Micrococcaceae RimP and an antibody Fv: what each substitution does at the interface

The target is ribosome maturation factor RimP from Micrococcaceae; the sequence used may be one domain of it: MSEQPAGTPSEGQRLKEYLEPTVSAHNLLLEDVEVRSGADHRTVNVIVDLFEGTGSVDLDTLAEVSQAVSTAMDQAPAEPGPAYELEVSSPGIGRPLTLPRHWRRNIGRLVKINLIGEDNIAGRLTEADDESITVVPDLPVKKGMKPKQGEPRVIAYGDIRRGAVDVEFTRSGPLDDDVLEIDEAQEA
The starting antibody Fv, VH then VL, with residues numbered sequentially along each chain: VH: EVQLVESGGGLVQPGGSLRLSCAASGFTISSASMHWVRQAPGKGLEWVARIYPKAGKTRYADSVKGRFTISADTSKNTAYLQMNSLRAEDTAVYYCAKAKYGVAGLALGVWGQGTLVTVSS VL: DIQMTQSPSSLSASVGDRVTITCRASQDLGDFGIYRLAWYQQKPGKAPKLLIYWATNLESGVPSRFSGSGSGTDFTLTISSLQPEDFATYYCQQSYDGYGTFGQGTKVEIK

Structure prediction before any mutation:
Amino acid sequence: MSEQPAGTPSEGQRLKEYLEPTVSAHNLLLEDVEVRSGADHRTVNVIVDLFEGTGSVDLDTLAEVSQAVSTAMDQAPAEPGPAYELEVSSPGIGRPLTLPRHWRRNIGRLVKINLIGEDNIAGRLTEADDESITVVPDLPVKKGMKPKQGEPRVIAYGDIRRGAVDVEFTRSGPLDDDVLEIDEAQEA
Amino acid sequence: EVQLVESGGGLVQPGGSLRLSCAASGFTISSASMHWVRQAPGKGLEWVARIYPKAGKTRYADSVKGRFTISADTSKNTAYLQMNSLRAEDTAVYYCAKAKYGVAGLALGVWGQGTLVTVSS
Amino acid sequence: DIQMTQSPSSLSASVGDRVTITCRASQDLGDFGIYRLAWYQQKPGKAPKLLIYWATNLESGVPSRFSGSGSGTDFTLTISSLQPEDFATYYCQQSYDGYGTFGQGTKVEIK
Repeated sequence: MSEQPAGTPSEGQRLKEYLEPTVSAHNLLLEDVEVRSGADHRTVNVIVDLFEGTGSVDLDTLAEVSQAVSTAMDQAPAEPGPAYELEVSSPGIGRPLTLPRHWRRNIGRLVKINLIGEDNIAGRLTEADDESITVVPDLPVKKGMKPKQGEPRVIAYGDIRRGAVDVEFTRSGPLDDDVLEIDEAQEA
Repeated sequence: EVQLVESGGGLVQPGGSLRLSCAASGFTISSASMHWVRQAPGKGLEWVARIYPKAGKTRYADSVKGRFTISADTSKNTAYLQMNSLRAEDTAVYYCAKAKYGVAGLALGVWGQGTLVTVSS
Repeated sequence: DIQMTQSPSSLSASVGDRVTITCRASQDLGDFGIYRLAWYQQKPGKAPKLLIYWATNLESGVPSRFSGSGSGTDFTLTISSLQPEDFATYYCQQSYDGYGTFGQGTKVEIK
């Protein structure tokens, strides 16, 4: 139980390597394994996704891989610490998009983007390649006015501090600037 | 093979001007983040400027802002550093570098061999 | 502006030693568990070479004896078993604010 030296993998990284064959056998990408520890318990969150395309992980497939992951975890070498709760999920709204494949998976979705040294942008993600994304920004509008879009903007990954998929409301865009700003502030 | 070749260095008087070139091969600079980094003799590395041609974005270190201009000619696959109002402290080897794709654009994965600029009276 | 301070400025070590170089940022570089911090090696008369990106990720072709760690404001480059070819100067670089600021460098000399 000595403190790990520099460069030693975390429990999450060790579990990610351990679970990789199980997730891959279901034709899913293992995005991450997050371990959150409390005093008397810990949560292991296994995040899976499709390799490509813009669709969702099928619910039956998610259930199957969840069962397989649960079985693999029962056979894993014991880690010191409290018992754990296992969660298996796909990436949710607000999860950071940090790699080109994360952005490609979300082409067509509404995104919020915190820029380095510039005002933030929210809008429709229309393209993503290995160096940059393209977003059609939503322009601020007064309450009750029609939504307006700005010109498409190319944004290099190096200028993005944080990006994430945003909530898309069924009403015609934001009805209240305060609601939109509150959501962005909470996510930032 | 990805390569960067700098040219245009030399001896120049204080207050003078010089234009450095960085010829790229093995990739297209229009879709790359290109940087200049300098190193004074016997000193450490100092980041100077960057350009993202596809997005039309540039940034400069405070020490050169207003005096240096980074640019790119995508038809020649070449980045440039126009250096004006040169000072003795601008004496350095100037490196051109390309940021690694997919890693936020600022980890410098490919470097040229450098070109020496000497500012002396 | 973000300042990057390396320690030590120089060190001497023997082949086989574990070497540790530190880099401190004047502010937290964290962004959802990603640290925009890189390590470079520069041998005399040569251009720098990228070793580590995002604080911990080993660049392709770099020997596994090199590793990066750290979080917040404090970062470390470790060479687990120093080799004669590791005689060089090492630099950290932050890119959190988009300006690519380097530390002042650490010269590693082999006894």
Everything below, structures and outcomes alike, is computed rather than measured: the binding predictions rest on how a model scores each interface.

The first candidate carries VH Ala32Ser/Gly105Ser, one substitution in CDR-H1 and one in CDR-H3. It is a poorer predicted binder than the starting design, so the starting design remains the baseline. Before the change, Ala32 has no steady contact with the target, and Gly105 makes only slight contact with the target's Gly158. Afterwards the model doesn't settle on a reliable placement for either serine, so there are no new contacts to read. Both serines are larger and more polar than what they replace, which may suit these spots badly, but the pair can't be separated here.

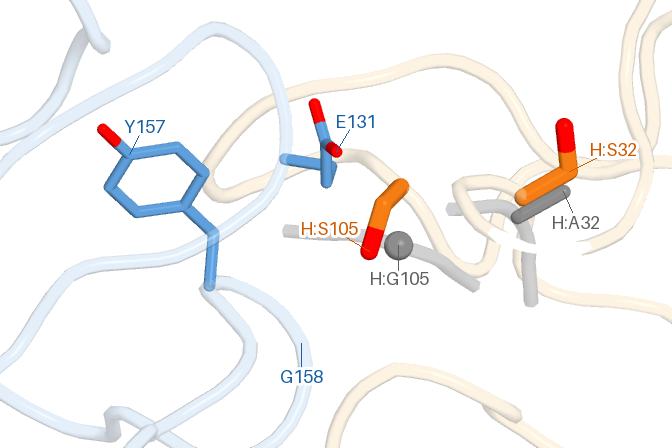
Close-up of VH Gly105Ser and Ala32Ser, old side chains gray and new ones orange, with the target's Glu131, Tyr157 and Gly158 in blue. Dashes in these pictures mark polar contacts in a single prediction; only those that persist from model to model count as bonds in the text.

Next comes VH Tyr101Val/Gly102Ala, two neighbours in CDR-H3. This candidate ranks level with the baseline, which therefore stays as it was. Tyr101 starts out resting against the target's Glu131, and Val101 still does. Gly102 has only light contact with the target's Thr98, Leu99, Pro100 and Asp130, whereas Ala102 sits firmly against Pro100. VH Ser31 also picks up contact with Glu131. One reading is that the contact with Glu131 doesn't depend on an aromatic ring, since the smaller valine keeps it.

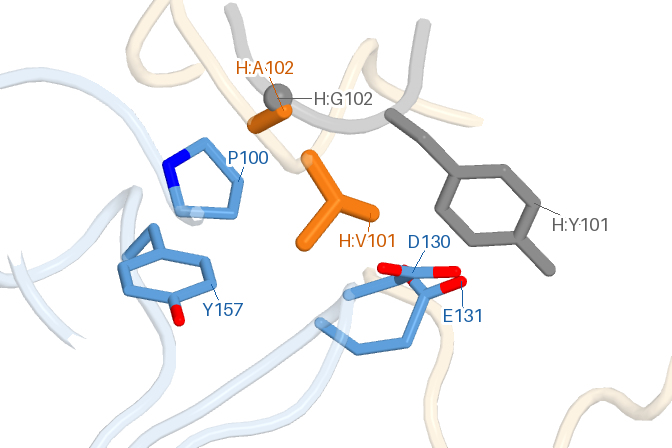
Close-up of VH Gly102Ala and Tyr101Val, with the target's Pro100, Asp130, Glu131 and Tyr157.

VH Ala32Val is a single substitution, back at the CDR-H1 position that was serine two candidates ago. It is predicted to be severely damaging, and the baseline is unchanged. Ala32 doesn't steadily touch the target, so no direct contact is given up, and the model gives no dependable placement for Val32. Valine is bulkier than alanine, so the likeliest explanation is that this position has little room to spare. That would also fit the poor showing of the slightly larger serine, although serine was tested alongside a second change.

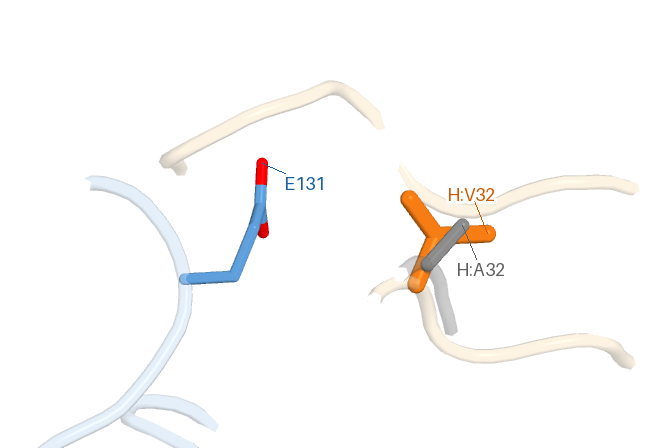
Close-up of VH Ala32Val, with the target's Glu131.

One residue along in CDR-H1, the next candidate has VH Ser33Tyr. It is expected to be a weaker binder than the baseline, which is kept. Ser33 makes no steady contact with the target. A tyrosine could in principle reach further and find some, but the model can't place it with confidence. The large ring may simply be too big for the spot, though the contacts neither confirm nor exclude that.

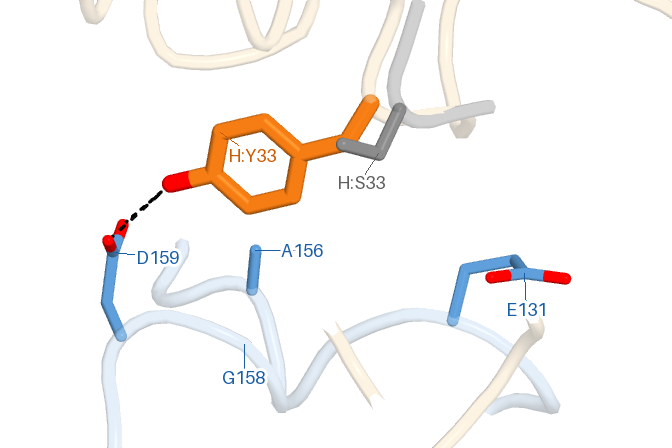
Close-up of VH Ser33Tyr, with the target's Glu131, Ala156, Gly158 and Asp159.

Now a substitution on each chain: VH Ser31Asp in CDR-H1 with VL Phe32Ile in CDR-L1. The candidate ranks lower, and the baseline holds. In the baseline, VH Ser31 lies near the target's Glu131, touching it only slightly, while VL Phe32 rests against the target's Arg162. Neither replacement has a trustworthy placement. An aspartate near Glu131 would bring two negative charges together, which is a plausible cost. Losing the aromatic ring beside Arg162 could matter too, and nothing here tells the two apart.

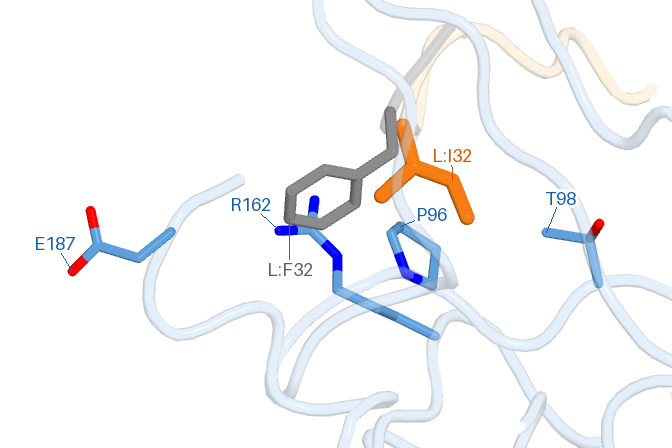
Close-up of VL Phe32Ile, with the target's Pro96, Thr98, Arg162 and Glu187.

VH Tyr52Phe/Ala104Leu changes one residue in CDR-H2 and one in CDR-H3. The pair is a far better predicted binder and becomes the new baseline. Tyr52 originally packs against the target's Ala156 alone; Phe52 covers Glu131 and Ser132 as well. Ala104 has only light contact with Tyr157 and Gly158, while Leu104 packs against Thr98, Tyr157 and Ile160. On the other chain, VL Asp31 gains a salt bridge with Arg162, and VL Arg36 now lies against Arg161. One contact goes the other way: VH Arg59 loses its hydrogen bond to the backbone of Ile116. The probable gain is greater nonpolar contact, most visibly from the larger leucine, but the two substitutions came together and share the credit.

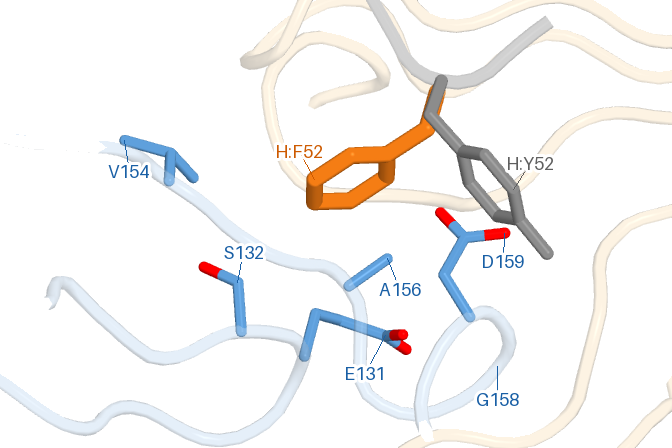
Close-up of VH Tyr52Phe, with the target's Glu131, Ser132, Val154, Ala156, Gly158 and Asp159.

With Phe52 and Leu104 in place, the next candidate tries VH Phe52Glu/Ala99Pro. It is predicted to be badly damaging, so the baseline stands. Phe52 is the residue packed against Glu131, Ser132 and Ala156, and the model has no confident position for the glutamate that replaces it. Ala99, in CDR-H3, has no steady target contact, and the proline isn't placed reliably either. Glutamate swaps a nonpolar ring for a negative charge close to the target's own Glu131, which probably hurts, though the proline may contribute as well.

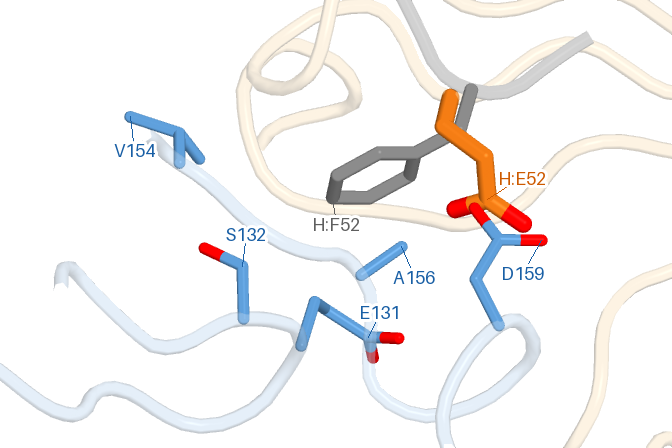
Close-up of VH Phe52Glu, with the target's Glu131, Ser132, Val154, Ala156 and Asp159.

VH Tyr101Trp is paired with VL Arg36Glu. This candidate is a much poorer predicted binder, and the baseline is retained. Tyr101 packs against Glu131. In CDR-L1, the side chain of Arg36 hydrogen-bonds to the backbone of Ile160 and Arg161 and also lies against Arg161. Neither new side chain is placed reliably. On charge alone, a glutamate beside Arg161 might have looked attractive, so the contacts don't explain the size of this drop or show which substitution causes it.

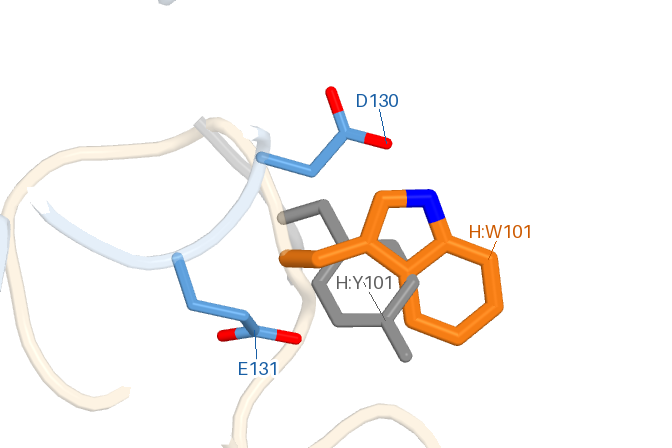
Close-up of VH Tyr101Trp, with the target's Asp130 and Glu131.

VH Lys57His/Gly105Leu returns to CDR-H2 and CDR-H3. It ranks far lower than the baseline, which is again kept. Lys57 holds a salt bridge with the target's Glu118, even though it also sits near the like-charged Arg153. His57 loses that bridge and has only light contact with Arg153, Val154 and Asp159. Leu105 touches Gly158 no more than the glycine did. On the light chain, Asp31 trades its salt bridge with Arg162 for one with Arg161, and Arg36 no longer packs against Arg161. The lost pairing with Glu118 is a likely part of the cost, since histidine is a weaker positive partner than lysine.

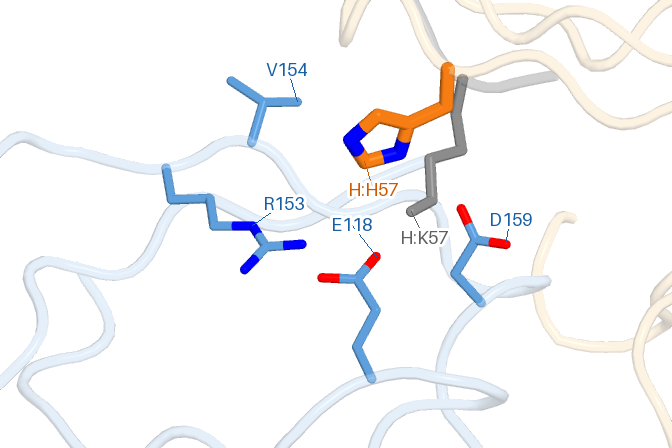
Close-up of VH Lys57His, with the target's Glu118, Arg153, Val154 and Asp159.

The next candidate has one substitution, VH Gly102Ser in CDR-H3. It is expected to be a weaker binder, and the baseline doesn't move. In the current baseline, the backbone of Gly102 hydrogen-bonds with the backbone of the target's Asp130. Ser102 loses that bond and packs against Pro100 instead. Changes also appear on VL: Asp31 loses its contacts with Arg162, Phe32 loses Pro96, and Arg36 ends up with its positive charge close to that of Arg161. The new contact with Pro100 apparently doesn't make up for these losses.

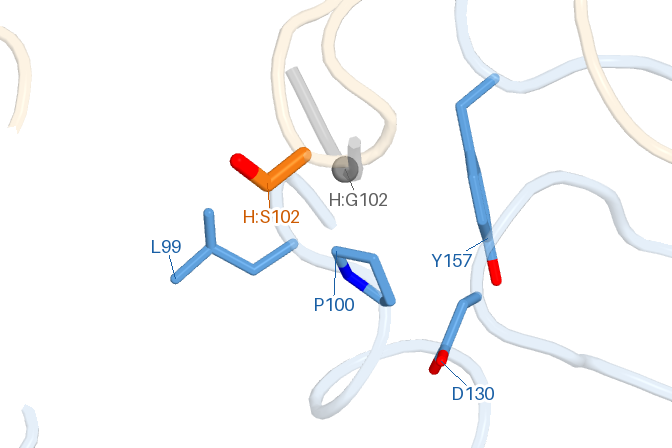
Close-up of VH Gly102Ser, with the target's Leu99, Pro100, Asp130 and Tyr157.

VH Lys54Val in CDR-H2 is tested with VL Ser95His in CDR-L3. Together they make a far poorer predicted binder, and the baseline remains. Lys54 does three things: it forms a salt bridge with the target's Asp129, hydrogen-bonds to Ser132 and packs against Val154. Val54 keeps only the last. Ser95 has slight contact with Ile116, and His95 has none that is steady. Nearby, Phe52 loses Glu131 and Ser132, and VH Ala55 loses Val154, while Tyr101 gains Asp130. Valine has no charge to offer Asp129, which is probably a large part of the loss, although histidine's share is unknown.

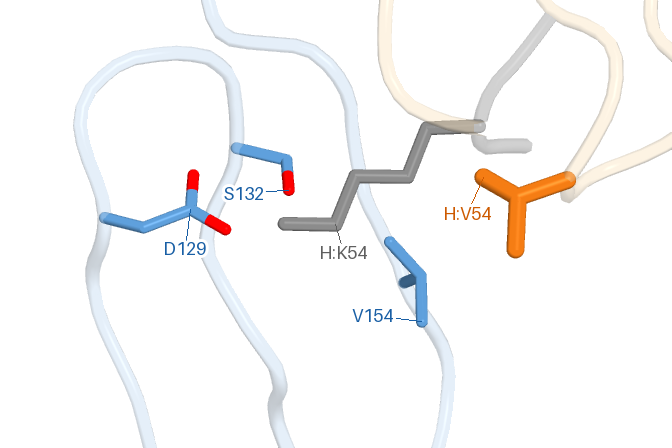
Close-up of VH Lys54Val, with the target's Asp129, Ser132 and Val154.

VH Tyr101Ile comes with VL Tyr96Arg, again joining CDR-H3 and CDR-L3. The pair is predicted to be tolerated, with no real change in rank, and the baseline is not replaced. Ile101 packs against Asp130 rather than Glu131. Tyr96 gives up both its packing against Arg161 and the hydrogen bond from its backbone to that residue, and Arg96 puts one positive charge near another. Against that, VH Lys98 gains a salt bridge with Glu131. VL Asp31 again switches its salt bridge from Arg162 to Arg161, and Phe52 exchanges Glu131 for Val154. These gains and losses may roughly cancel.

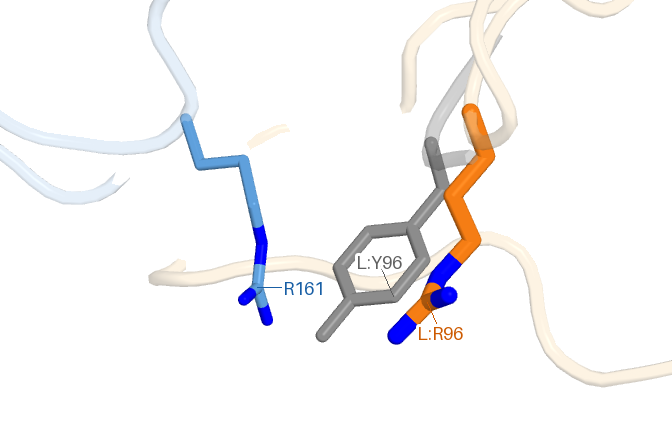
Close-up of VL Tyr96Arg, with the target's Arg161.

VL Arg36Phe, on its own, revisits the CDR-L1 position where glutamate appeared earlier. It is a better predicted binder, and it is carried forward as the new baseline. Arg36 loses its side-chain hydrogen bonds to the backbone of Ile160 and Arg161, yet Phe36 still packs against Arg161. VH Phe52 moves its contact from Glu131 to Val154. A likely reason is that phenylalanine removes a positive charge from beside Arg161 while keeping a large side chain there to pack.

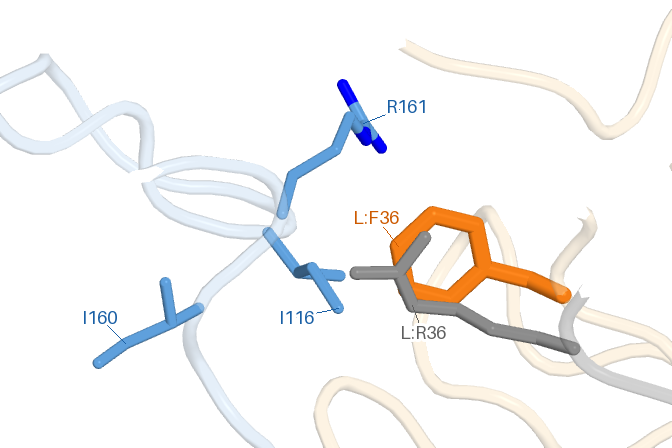
Close-up of VL Arg36Phe, with the target's Ile116, Ile160 and Arg161.

VL Ser95Gly, in CDR-L3, is also tested alone. It ranks about even with the baseline, which stays in place. Ser95 touches Ile116 only slightly, and Gly95 does the same. Elsewhere, the backbone of VH Gly105 gains hydrogen bonds with the backbone of Tyr157 and Ile160, while Lys54 loses its hydrogen bond to Ser132. The unchanged rank fits a side chain that contributes little here.

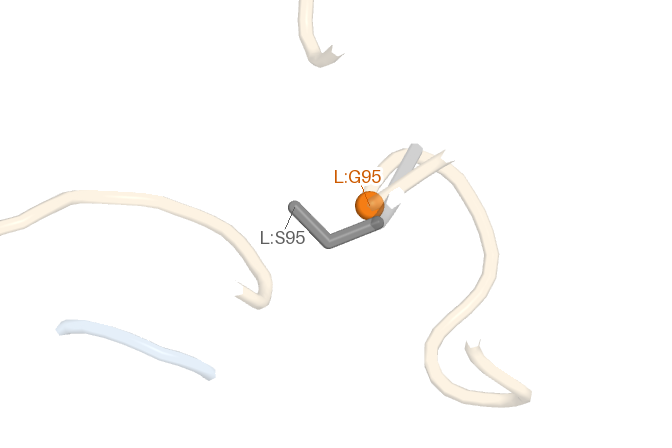
Close-up of VL Ser95Gly, where no target residue is near enough to be drawn.

VH Ser31Thr/Tyr101Ser puts small hydroxyl-bearing residues at both positions. The pair is predicted to be advantageous, ranks higher than the baseline and takes its place. Thr31 touches Glu131 as lightly as Ser31 did. Tyr101 packs against Asp130 and Glu131 in the current baseline, and Ser101 replaces that with a hydrogen bond to Glu131. VH Lys57 also gains packing against Asp159. A small polar side chain plausibly suits the charged Glu131, but the contacts can't rule out a contribution from Thr31.

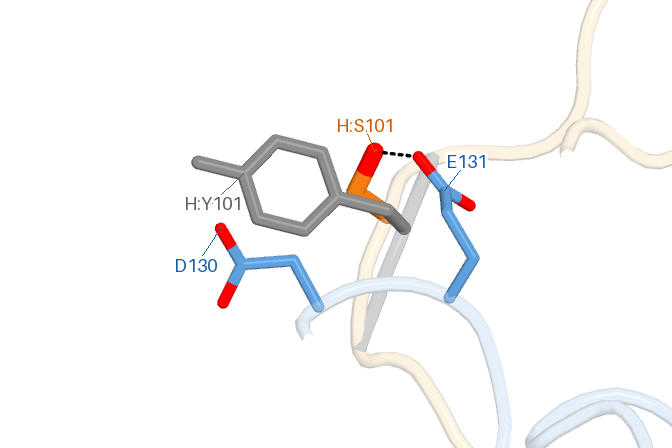
Close-up of VH Tyr101Ser, with the target's Asp130 and Glu131.

VH Leu106Ile changes one nonpolar residue for another of the same size in CDR-H3. It makes no real difference to the predicted rank, and the baseline is kept. Neither Leu106 nor Ile106 has a steady contact with the target, so a neutral result is unsurprising.

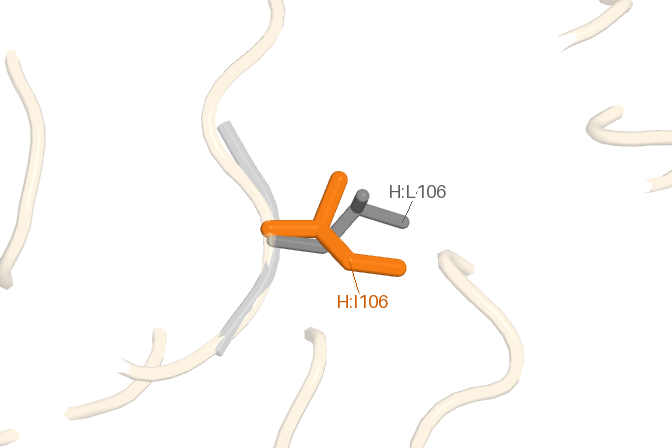
Close-up of VH Leu106Ile, where no target residue is near enough to be drawn.

The overall best is therefore the baseline with VH Ser31Thr/Tyr52Phe/Tyr101Ser/Ala104Leu and VL Arg36Phe. It is a far better predicted binder than the starting design, and its modelled interface is a confident one: VH: EVQLVESGGGLVQPGGSLRLSCAASGFTISTASMHWVRQAPGKGLEWVARIFPKAGKTRYADSVKGRFTISADTSKNTAYLQMNSLRAEDTAVYYCAKAKSGVLGLALGVWGQGTLVTVSS VL: DIQMTQSPSSLSASVGDRVTITCRASQDLGDFGIYFLAWYQQKPGKAPKLLIYWATNLESGVPSRFSGSGSGTDFTLTISSLQPEDFATYYCQQSYDGYGTFGQGTKVEIK

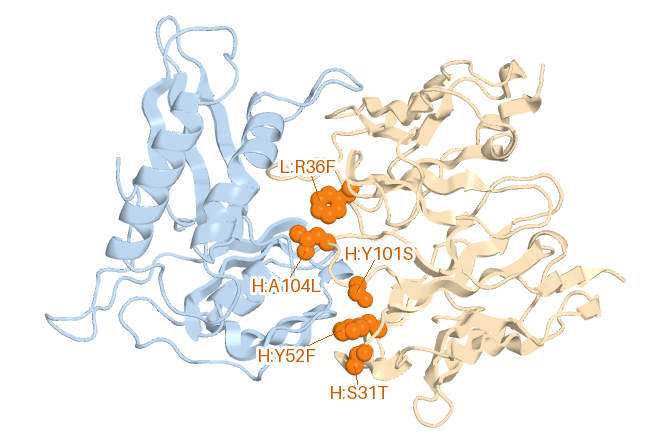
The whole final complex, target in pale blue and binder in pale orange, with the side chains that differ from the start as orange spheres.

What does this target want from a binder? The predictions favor positive charge in CDR-H2, facing the target's acidic residues. In the final model Lys54 pairs with Asp129, Lys57 with Glu118 and Asp159, and Arg50 and Arg59 with Asp159. Replacing Lys54 with valine or Lys57 with histidine goes with a steep predicted loss, each time alongside a second substitution. Arg50 and Arg59 were never varied, so their importance is inferred from contacts alone.

Between those charges, nonpolar bulk is favored. Phe52 packs against Val154 and Ala156, and Leu104 against Thr98, Tyr157 and Ile160. They arrived together, so their separate worth is unknown, but a glutamate at 52 is best avoided. At VH 101 several side chains are tolerated, and serine, which hydrogen-bonds to Glu131, is in the best design. Tryptophan there appeared only in a pair that ranked far lower.

Glycine is the safer choice at VH 102: serine alone ranks lower, though alanine was tolerated in a pair before the baseline changed. Gly105 is also best left alone, with less certainty, because serine and leucine there were tested only in pairs. In CDR-H1, keep Ala32 and Ser33 small, even though neither steadily touches the target.

On VL, the surface around Arg161 and Arg162 favors aromatic side chains and a negative charge. Phe36 is the clearest case, having been tested alone, while Phe32 and Asp31 make supporting contacts. Charge isn't the whole story, since glutamate at 36 was part of a poor pair. Tyr96 contacts Arg161 too, but its replacement by arginine was tolerated in a pair, so it looks less critical. VL Ser95 and VH Leu106 accept the conservative changes tried and offer little predicted leverage.